# Substitutions at a nanobody interface with an ABM domain

The site on this ABM domain-containing protein from Actinomycetota posed a problem of mixed chemistry. Its helices and strands offered many nonpolar side chains, often as small as alanine, interspersed with acidic and basic residues. A nanobody had to cover the nonpolar surface while leaving each nearby charge with either water or a suitable partner.

Target sequence: MAVIETHTFRLRAGADEEAFLQTDKLVQTAFIANQPGFVRRTTARGIDREWIVIVLWRSDADATAAAAVPHDSVAAFAGFTEAVATKRYTTLD

Starting nanobody: QVQLQESGGGLVQPGGSLRLSCAASGRTIKGNALSWFRQAPGKEREFVAVAMWSLGMTFYADSVQGRFTVSRDDAKNTVYLQMNSLKPEDTAVYYCAILEGNYFFTFKEYWGQGTQVTVSA

The two are predicted to dock like this:
């Protein structure tokens, strides 16, 4: 069963948005695109410094396995963020 | 236990240079992203630079791009911030940090205690 992960967060106060966006691109190109079961990832800007990243995985196991892999781009991405909330949903198709 | 200690701050005239050091103990800096932040009086802490050593990439805030350079000395387990062409707006306490986490959340933050940089005539 495919799963959708949502990651909502705020950028840390004083964060440089351009540097964050460059790091977000590296998470995509250098890490997550190479993970087994990855399907799609989208980053969107909200209001009041809120952001969302939405990831589609082929399975729950694939999402869980990817979350356990260390990577410099992921560590750098995490350093820009605060108030992170993560949810996972099973698709019905 | 990871500990970070900044040093090398001081008073410098506009246009001058300083090199800050961030000495790490408790583990190697290899395999971690290391960040520099700064906080001016009355302002929020702001991003300065992040080095992603395994990717060979470093990103800088727009305000310091071309003036600041991050480097490391693996033998000393130390990261440096070379600050050139300093301006009064660079006046702040500078911090190094290692933020451990997975993609979803940061579960450990390691911060140094900071070193003061003052740029004034």
């Amino acid at each position: 069963m495919a799963v959708i992960e949502t990651h909502t967060f705020r950028l840390r106060a004083g964060a440089d948005e351009e540097a964050f966006l460059q790091t977000d691109k590296l998470v995509q190109t250098a890490f997550i695109a190479n993970q087994p079961g990855f399907v799609r990832r989208t980053t969107a800007r909200g209001i009041d410094r809120e952001w969302i990243v939405i990831v589609l995985w082929r399975s729950d196991a694939d999402a869980t396995a990817a979350a356990a892999v260390p990577h410099d781009s992921v560590a750098a991405f995490a350093g820009f963020t605060e108030a992170v909330a993560t949810k996972r949903y099973t698709t019905l198709d | 236990q990871v500990q970070l200690q900044e040093s090398g701050g001081g008073l410098v005239q506009p246009g001058g240079s300083l090199r800050l050091s961030c000495a790490a103990s408790g583990r190697t800096i290899k395999g971690n992203a290391l960040s520099w932040f700064r906080q001016a009086p009355g302002k929020e802490r702001e991003f300065v630079a992040v080095a992603m050593w395994s990717l060979g990439m470093t990103f800088y805030a727009d305000s310091v791009q071309g003036r600041f350079t991050v480097s490391r000395d693996d033998a000393k387990n130390t990261v440096y911030l070379q600050m050139n062409s300093l301006k009064p707006e660079d006046t702040a306490v500078y911090y190094c940090a290692i933020l451990e986490g997975n993609y979803f959340f940061t579960f450990k933050e390691y911060w140094g205690q900071g070193t003061q940089v003052t740029v004034s005539a």

All structures and binding effects described here were computed with a model rather than measured. Residues are numbered sequentially along each chain, not by an antibody convention. Each variant was built from, and compared with, the best design up to that point, called the reference. The starting nanobody was the first reference.

## F59G

Predicted binding strength for the F59G variant seemed lower than for the reference. In CDR2, F59 had rested against the target's helical residues Q22, T23 and L26, whereas the glycine variant could not be placed reliably. Removing the ring probably left that stretch of helix uncovered, and F59 was retained.

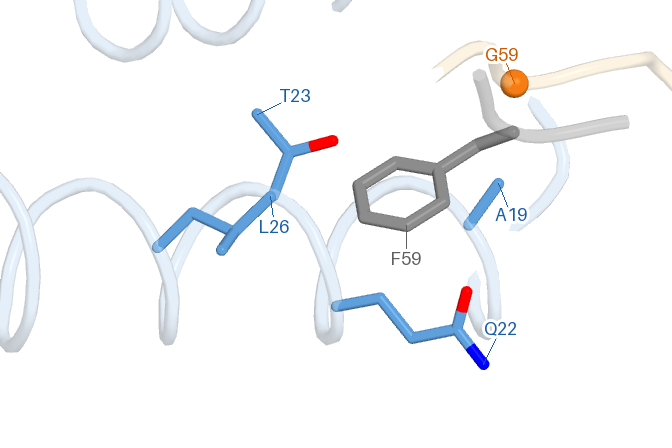
Close-up of F59G, with the old side chain in gray, the new residue in orange and target residues A19, Q22, T23 and L26 in blue. In every panel, a dashed line is a polar contact in that particular model; only those that persist from model to model count as bonds in the text.

## A33F

The A33F variant's computed affinity probably sank below that of the reference. The methyl group of A33, in CDR1, had touched target A76. With phenylalanine there was no dependable model of the complex, so crowding against the helix was only a plausible explanation. Alanine stayed.

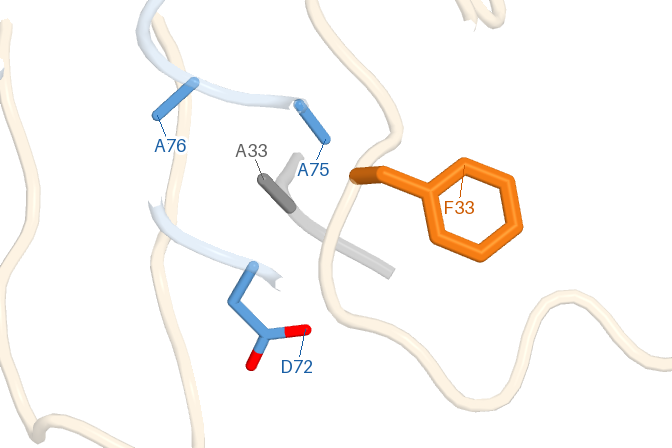
A33F beside target residues D72, A75 and A76.

## A33D+F104M

Per the model, A33D+F104M probably impaired recognition of the target, and the pair was discarded. Binder A33 had met target A76, while F104 in CDR3 had lain against target E5, H7, A67 and T86. The variant's binding geometry was uncertain. A carboxylate facing a methyl group may have been costly, but its effect could not be separated from that of losing the ring.

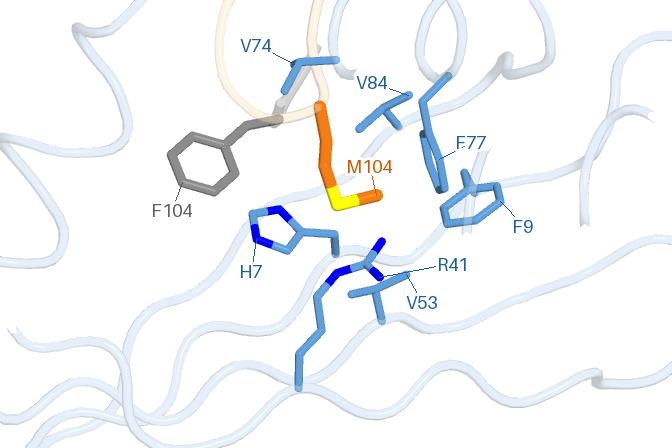
F104M among target residues including H7, F9, V74, F77 and V84.

## F105D

As a result of F105D, predicted affinity toward the target fell. The CDR3 residue F105 had contacted target V84, and no trustworthy arrangement emerged for the aspartate variant. Bringing a negative charge toward nonpolar surface may have carried a desolvation penalty. The reference was unchanged.

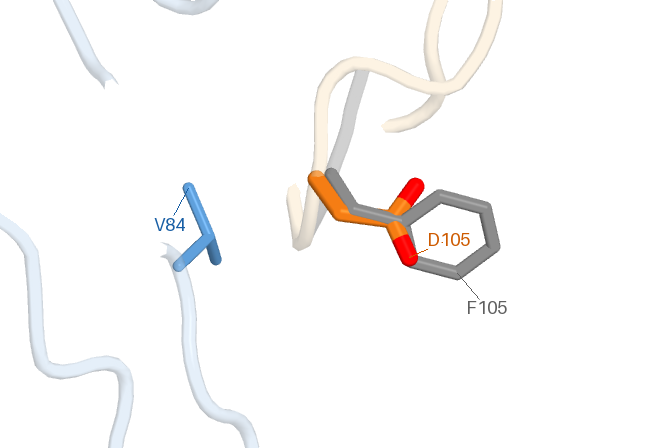
F105D next to target V84.

## G101A

Binding strength for the G101A variant was predicted to be far higher than for the reference. In CDR3, G101 had only grazed target V74. Alanine settled against target V74 and A75, and its backbone formed a hydrogen bond with that of target H71. The methyl group may have both filled a small gap and restrained the loop.

Elsewhere, binder V50 reached target F80 and the backbone of binder L55 bonded to target D72. Binder L99 shifted from target G79 to A75, and binder F104 left target T86. This variant became the reference.

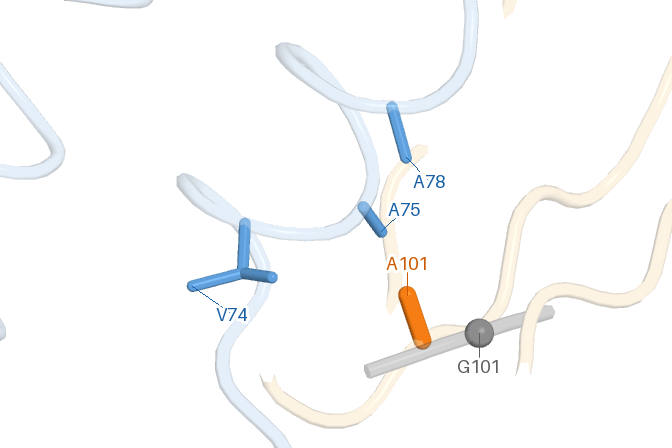
G101A with target residues V74, A75 and A78.

## G31R+L55Y

The G31R+L55Y variant's modelled affinity probably dropped far below that of the reference. Position 31 in CDR1 only brushed target D72, whether glycine or arginine. In CDR2, L55 had contacted target A30, H71 and D72; tyrosine lay against target L26 and A30 and lacked the backbone hydrogen bond to D72. Framework F47 also lost its backbone bond to target G14. These changes pointed toward the tyrosine, although neither substitution was tested alone, and neither was kept.

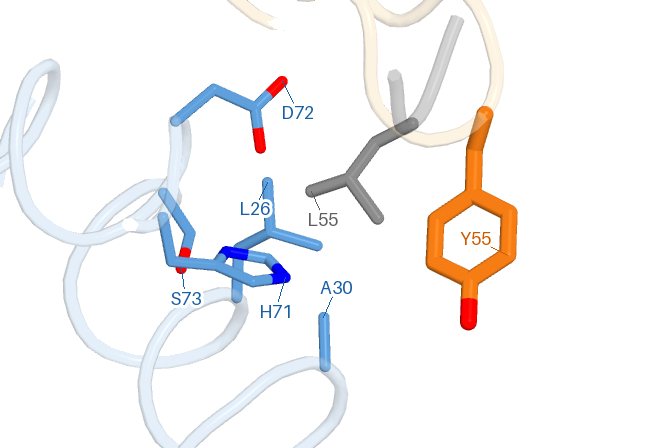
L55Y with target residues L26, A30, H71, D72 and S73.

## E109Q

According to the model, E109Q probably impaired recognition severely. At the end of CDR3, E109 had formed a salt bridge with target R12, which glutamine reduced to a hydrogen bond. Framework A61 also lost contact with target D16. Because glutamate and glutamine are nearly the same size, the missing charge was the likeliest cause, and E109 was preserved.

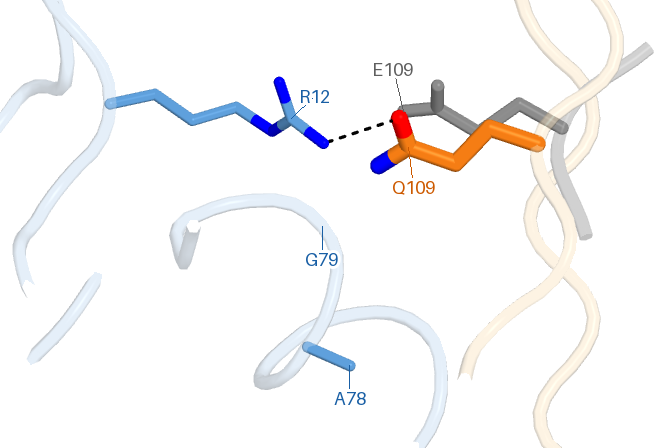
E109Q near target residues R12, A78 and G79.

## N102I

With N102I, a large amount of predicted affinity was lost. The CDR3 asparagine had sat against target A68 and V69, where a helix gives way to a loop, but isoleucine scarcely reached target A67. Binder F104 gained contacts with target T86 and R88, while binder L55 lost its bond to target D72. A branched, nonpolar residue may have suited this helix end poorly, and it was not adopted.

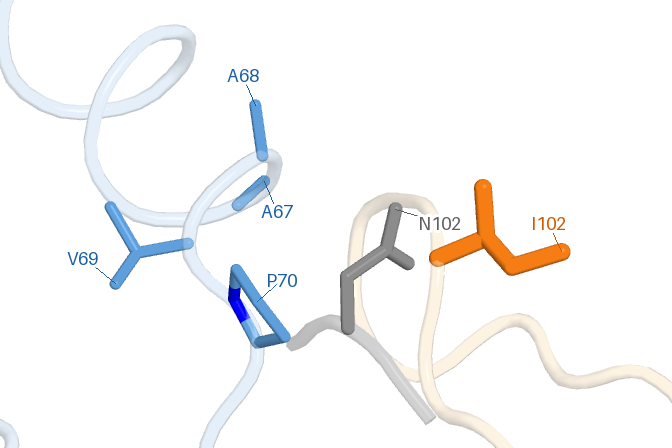
N102I alongside target residues A67, A68, V69 and P70.

## F105M

Computed binding strength for the F105M variant seemed about level with the reference. Binder F105, which by now contacted target A67, gave way to a methionine lying against target H7, F77, A78 and V84, while binder N102 lost target A68. The broader contact brought no evident advantage, so phenylalanine remained.

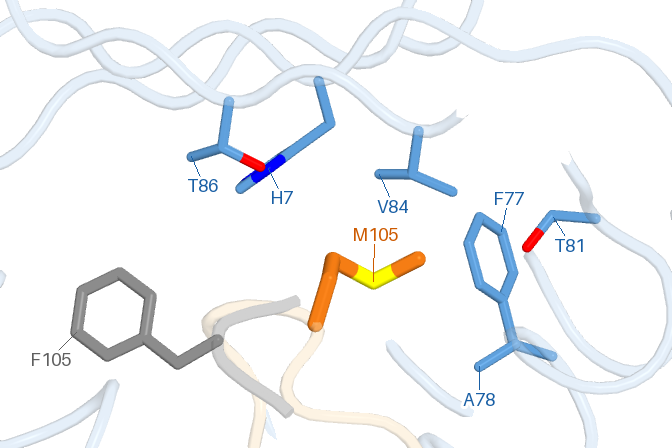
F105M, with the old binder laid onto the new pose, near target H7, F77, A78 and V84.

## F104G

The F104G variant's predicted affinity probably rose above that of the reference. The ring had contacted target H7 and F77. In its absence, the binder's backbone formed hydrogen bonds with the target's, from G104 to target A67 and from Y103 to target V69. Glycine's small size and flexibility may have let CDR3 approach more closely. F104G was carried forward together with G101A.

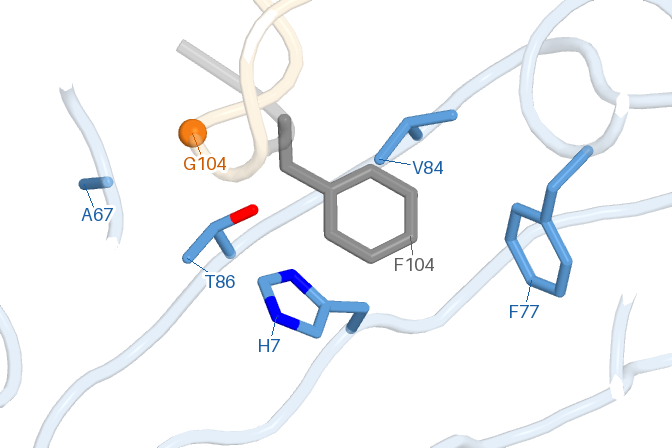
F104G with target residues H7, A67, F77, V84 and T86.

## F105G

Per the model, F105G probably left recognition of the target intact. In the new reference, F105 lay against target H7, F77, A78 and V84, whereas glycine made only glancing contact with target A67. Binder Y103 picked up target A66, but the contacts did not explain why so large a side chain was dispensable. The reference stood.

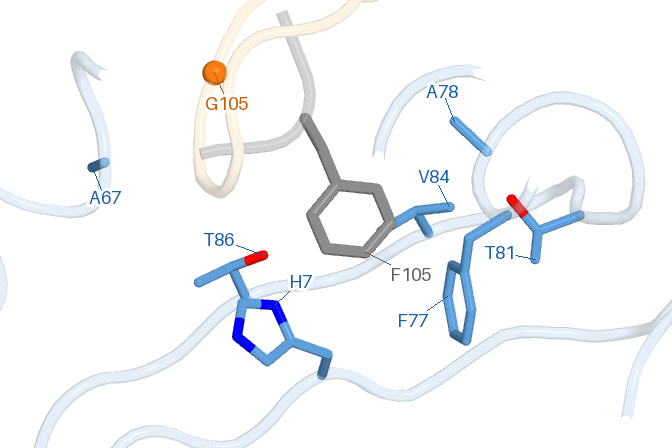
F105G amid target residues including H7, A67, F77, A78 and V84.

## M52W

As a result of M52W, expected affinity fell steeply. In CDR2, M52 had fitted between target L26 on one helix and D72, S73 and A76 on another. The tryptophan variant yielded no reliable complex. Its rigid indole was probably too bulky for a space that flexible methionine could follow, and M52 was kept.

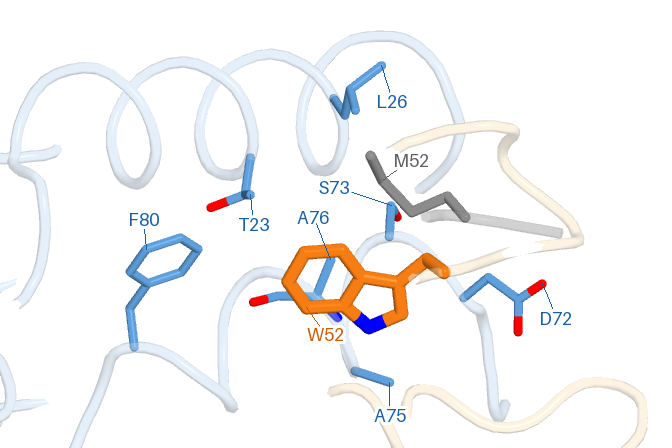
M52W with target residues including L26, D72, S73 and A76.

## L99F+N102R

Modelled binding strength for the L99F+N102R variant seemed higher than for the reference. In CDR3, L99 had touched target A75, while phenylalanine reached target R12, A78 and G79. R102 kept the asparagine's contacts with target A68, V69 and P70, added A67 and formed a hydrogen bond to the A68 backbone.

The loop's other contacts shifted too. Binder Y103 met target V27 and bonded to target R41, whereas binder A101 lost its hold on target H71, V74 and A75. This comparison alone could not apportion the gain, and both substitutions entered the reference.

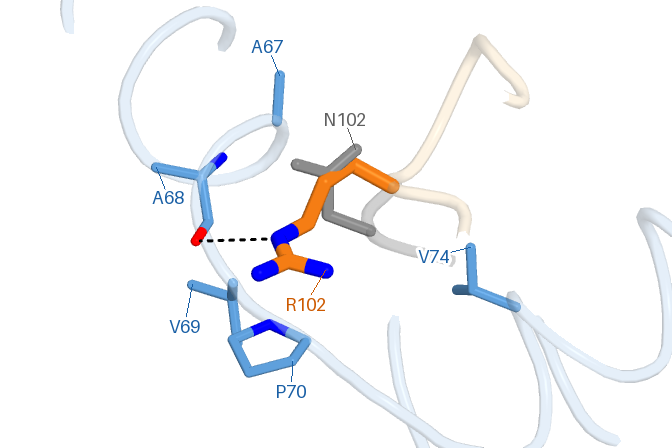
N102R beside target residues A67, A68, V69, P70 and V74.

## F99L

The F99L variant's computed affinity probably sank far below that of the reference. This reversion left R102 in place and so isolated position 99. Leucine gave up the ring's packing against target R12, A78 and G79, merely skimming A75 and G79, and binder Y103 lost its bond to target R41. Phenylalanine thus appeared central to the preceding gain and was retained.

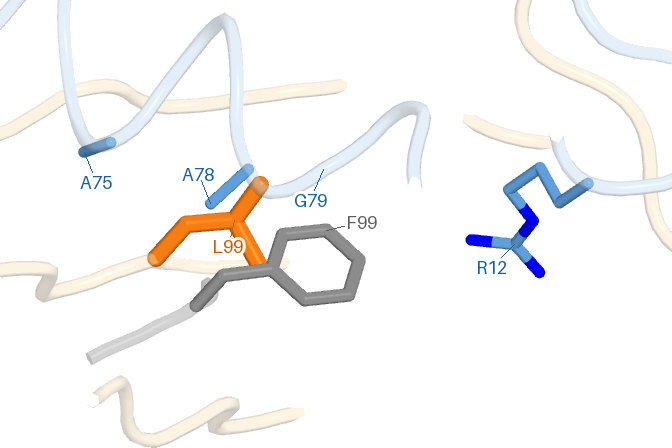
F99L with target residues R12, A75, A78 and G79.

## F99M+Y103N

In the model, F99M+Y103N probably weakened recognition greatly. Methionine contacted target A75 and G79 but missed R12 and A78. Binder Y103 had nestled among target H7, V27, F31, I32, V55 and V74 while bonding to R41; asparagine hardly reached target A67. Binder R102 also lost its bond to target A68. Vacating the largely nonpolar pocket plausibly contributed, although the change at position 99 confounded that reading. Both were rejected.

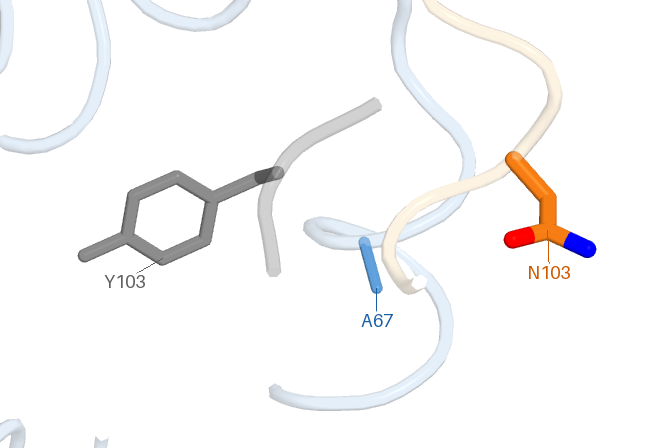
Y103N, with the old binder laid onto the new pose, near target A67.

## M52R+F59W

With M52R+F59W, much predicted affinity was lost. Both original CDR2 residues had contacted target L26, with M52 extending to target D72, S73 and A76 and F59 to target Q22 and T23. The variant could not be positioned with confidence. A buried charge, an oversized ring or both may have been responsible, and neither substitution was carried forward.

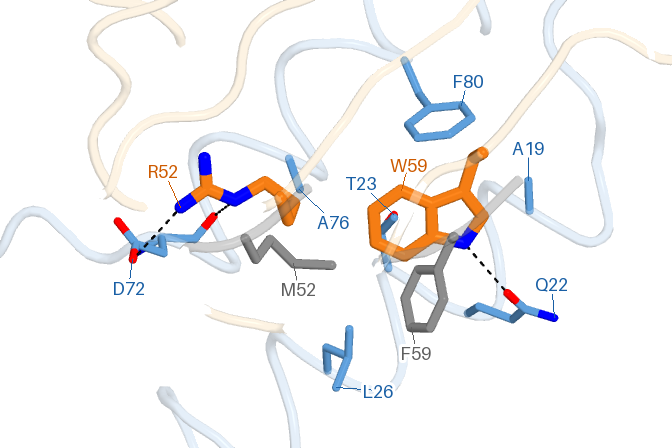
M52R+F59W with target residues including Q22, T23, L26, D72 and A76.

## F99M

Predicted binding strength for the F99M variant seemed far lower than for the reference. Of the ring's target partners, R12, A78 and G79, methionine kept only G79, and the backbone of binder G104 lost a hydrogen bond to target T86. Together with the leucine result, this suggested that the position favored a flat aromatic face over an aliphatic chain. It also meant that the earlier paired loss could not be assigned to Y103N. F99 stayed.

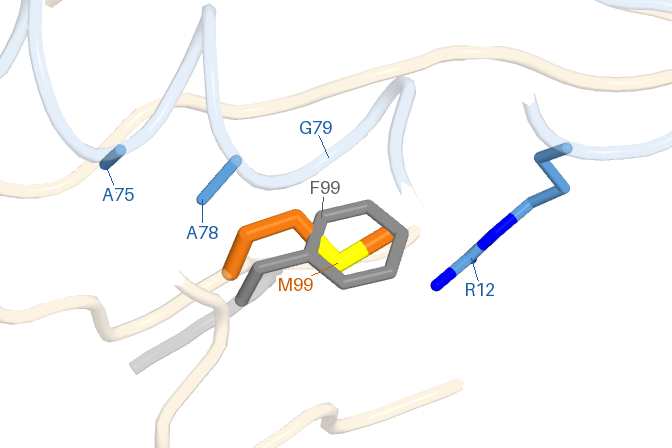
F99M near target residues R12, A75, A78 and G79.

## L55N

The L55N variant's modelled affinity probably fell below that of the reference. Leucine had rested on target L26, H71, D72 and S73, whereas asparagine made only marginal contact with L26 and D72. Binder R102 also lost its packing with target A67 and V69. A polar amide probably replaced leucine's nonpolar surface poorly despite its similar shape, and the variant was set aside.

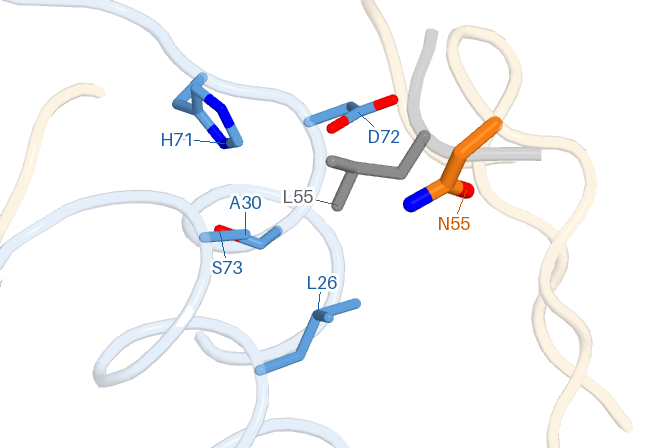
L55N with target residues L26, A30, H71, D72 and S73.

## G101A+F104G+L99F+N102R

The best design overall combined these four substitutions, all in CDR3. It was predicted to bind far better than the starting nanobody, and its interface was modelled with confidence.

Final nanobody: QVQLQESGGGLVQPGGSLRLSCAASGRTIKGNALSWFRQAPGKEREFVAVAMWSLGMTFYADSVQGRFTVSRDDAKNTVYLQMNSLKPEDTAVYYCAIFEARYGFTFKEYWGQGTQVTVSA

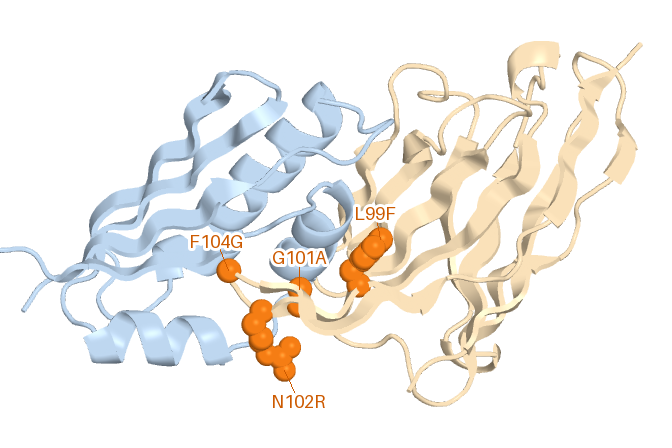
The whole final complex, with the target in pale blue, the binder in pale orange and the side chains that differ from the start as orange spheres.

In CDR2, the predictions favored keeping the nonpolar group around target L26: flexible methionine at 52, leucine at 55 and phenylalanine at 59. In CDR1, they preferred a small residue at 33, facing target A76. Backbone hydrogen bonds from binder W53 and S54 to target D72, and from framework F47 to target G14, accompanied these contacts but were never probed by substitution.

In CDR3, the predictions most strongly favored phenylalanine at 99 and a negative charge at 109, both meeting target R12, along with alanine rather than glycine at 101. Glycine was preferred at 104, where the backbone could bond to the target. Binder R102 and Y103 were well placed, at a helix end and in a nonpolar pocket respectively, although neither was shown to help on its own. Position 105 tolerated methionine or glycine.

The changes to avoid, by these predictions, were large rings at 33 or 52, glycine at 59, asparagine at 55, aliphatic residues at 99, isoleucine at 102, aspartate at 105 and loss of the charge at 109.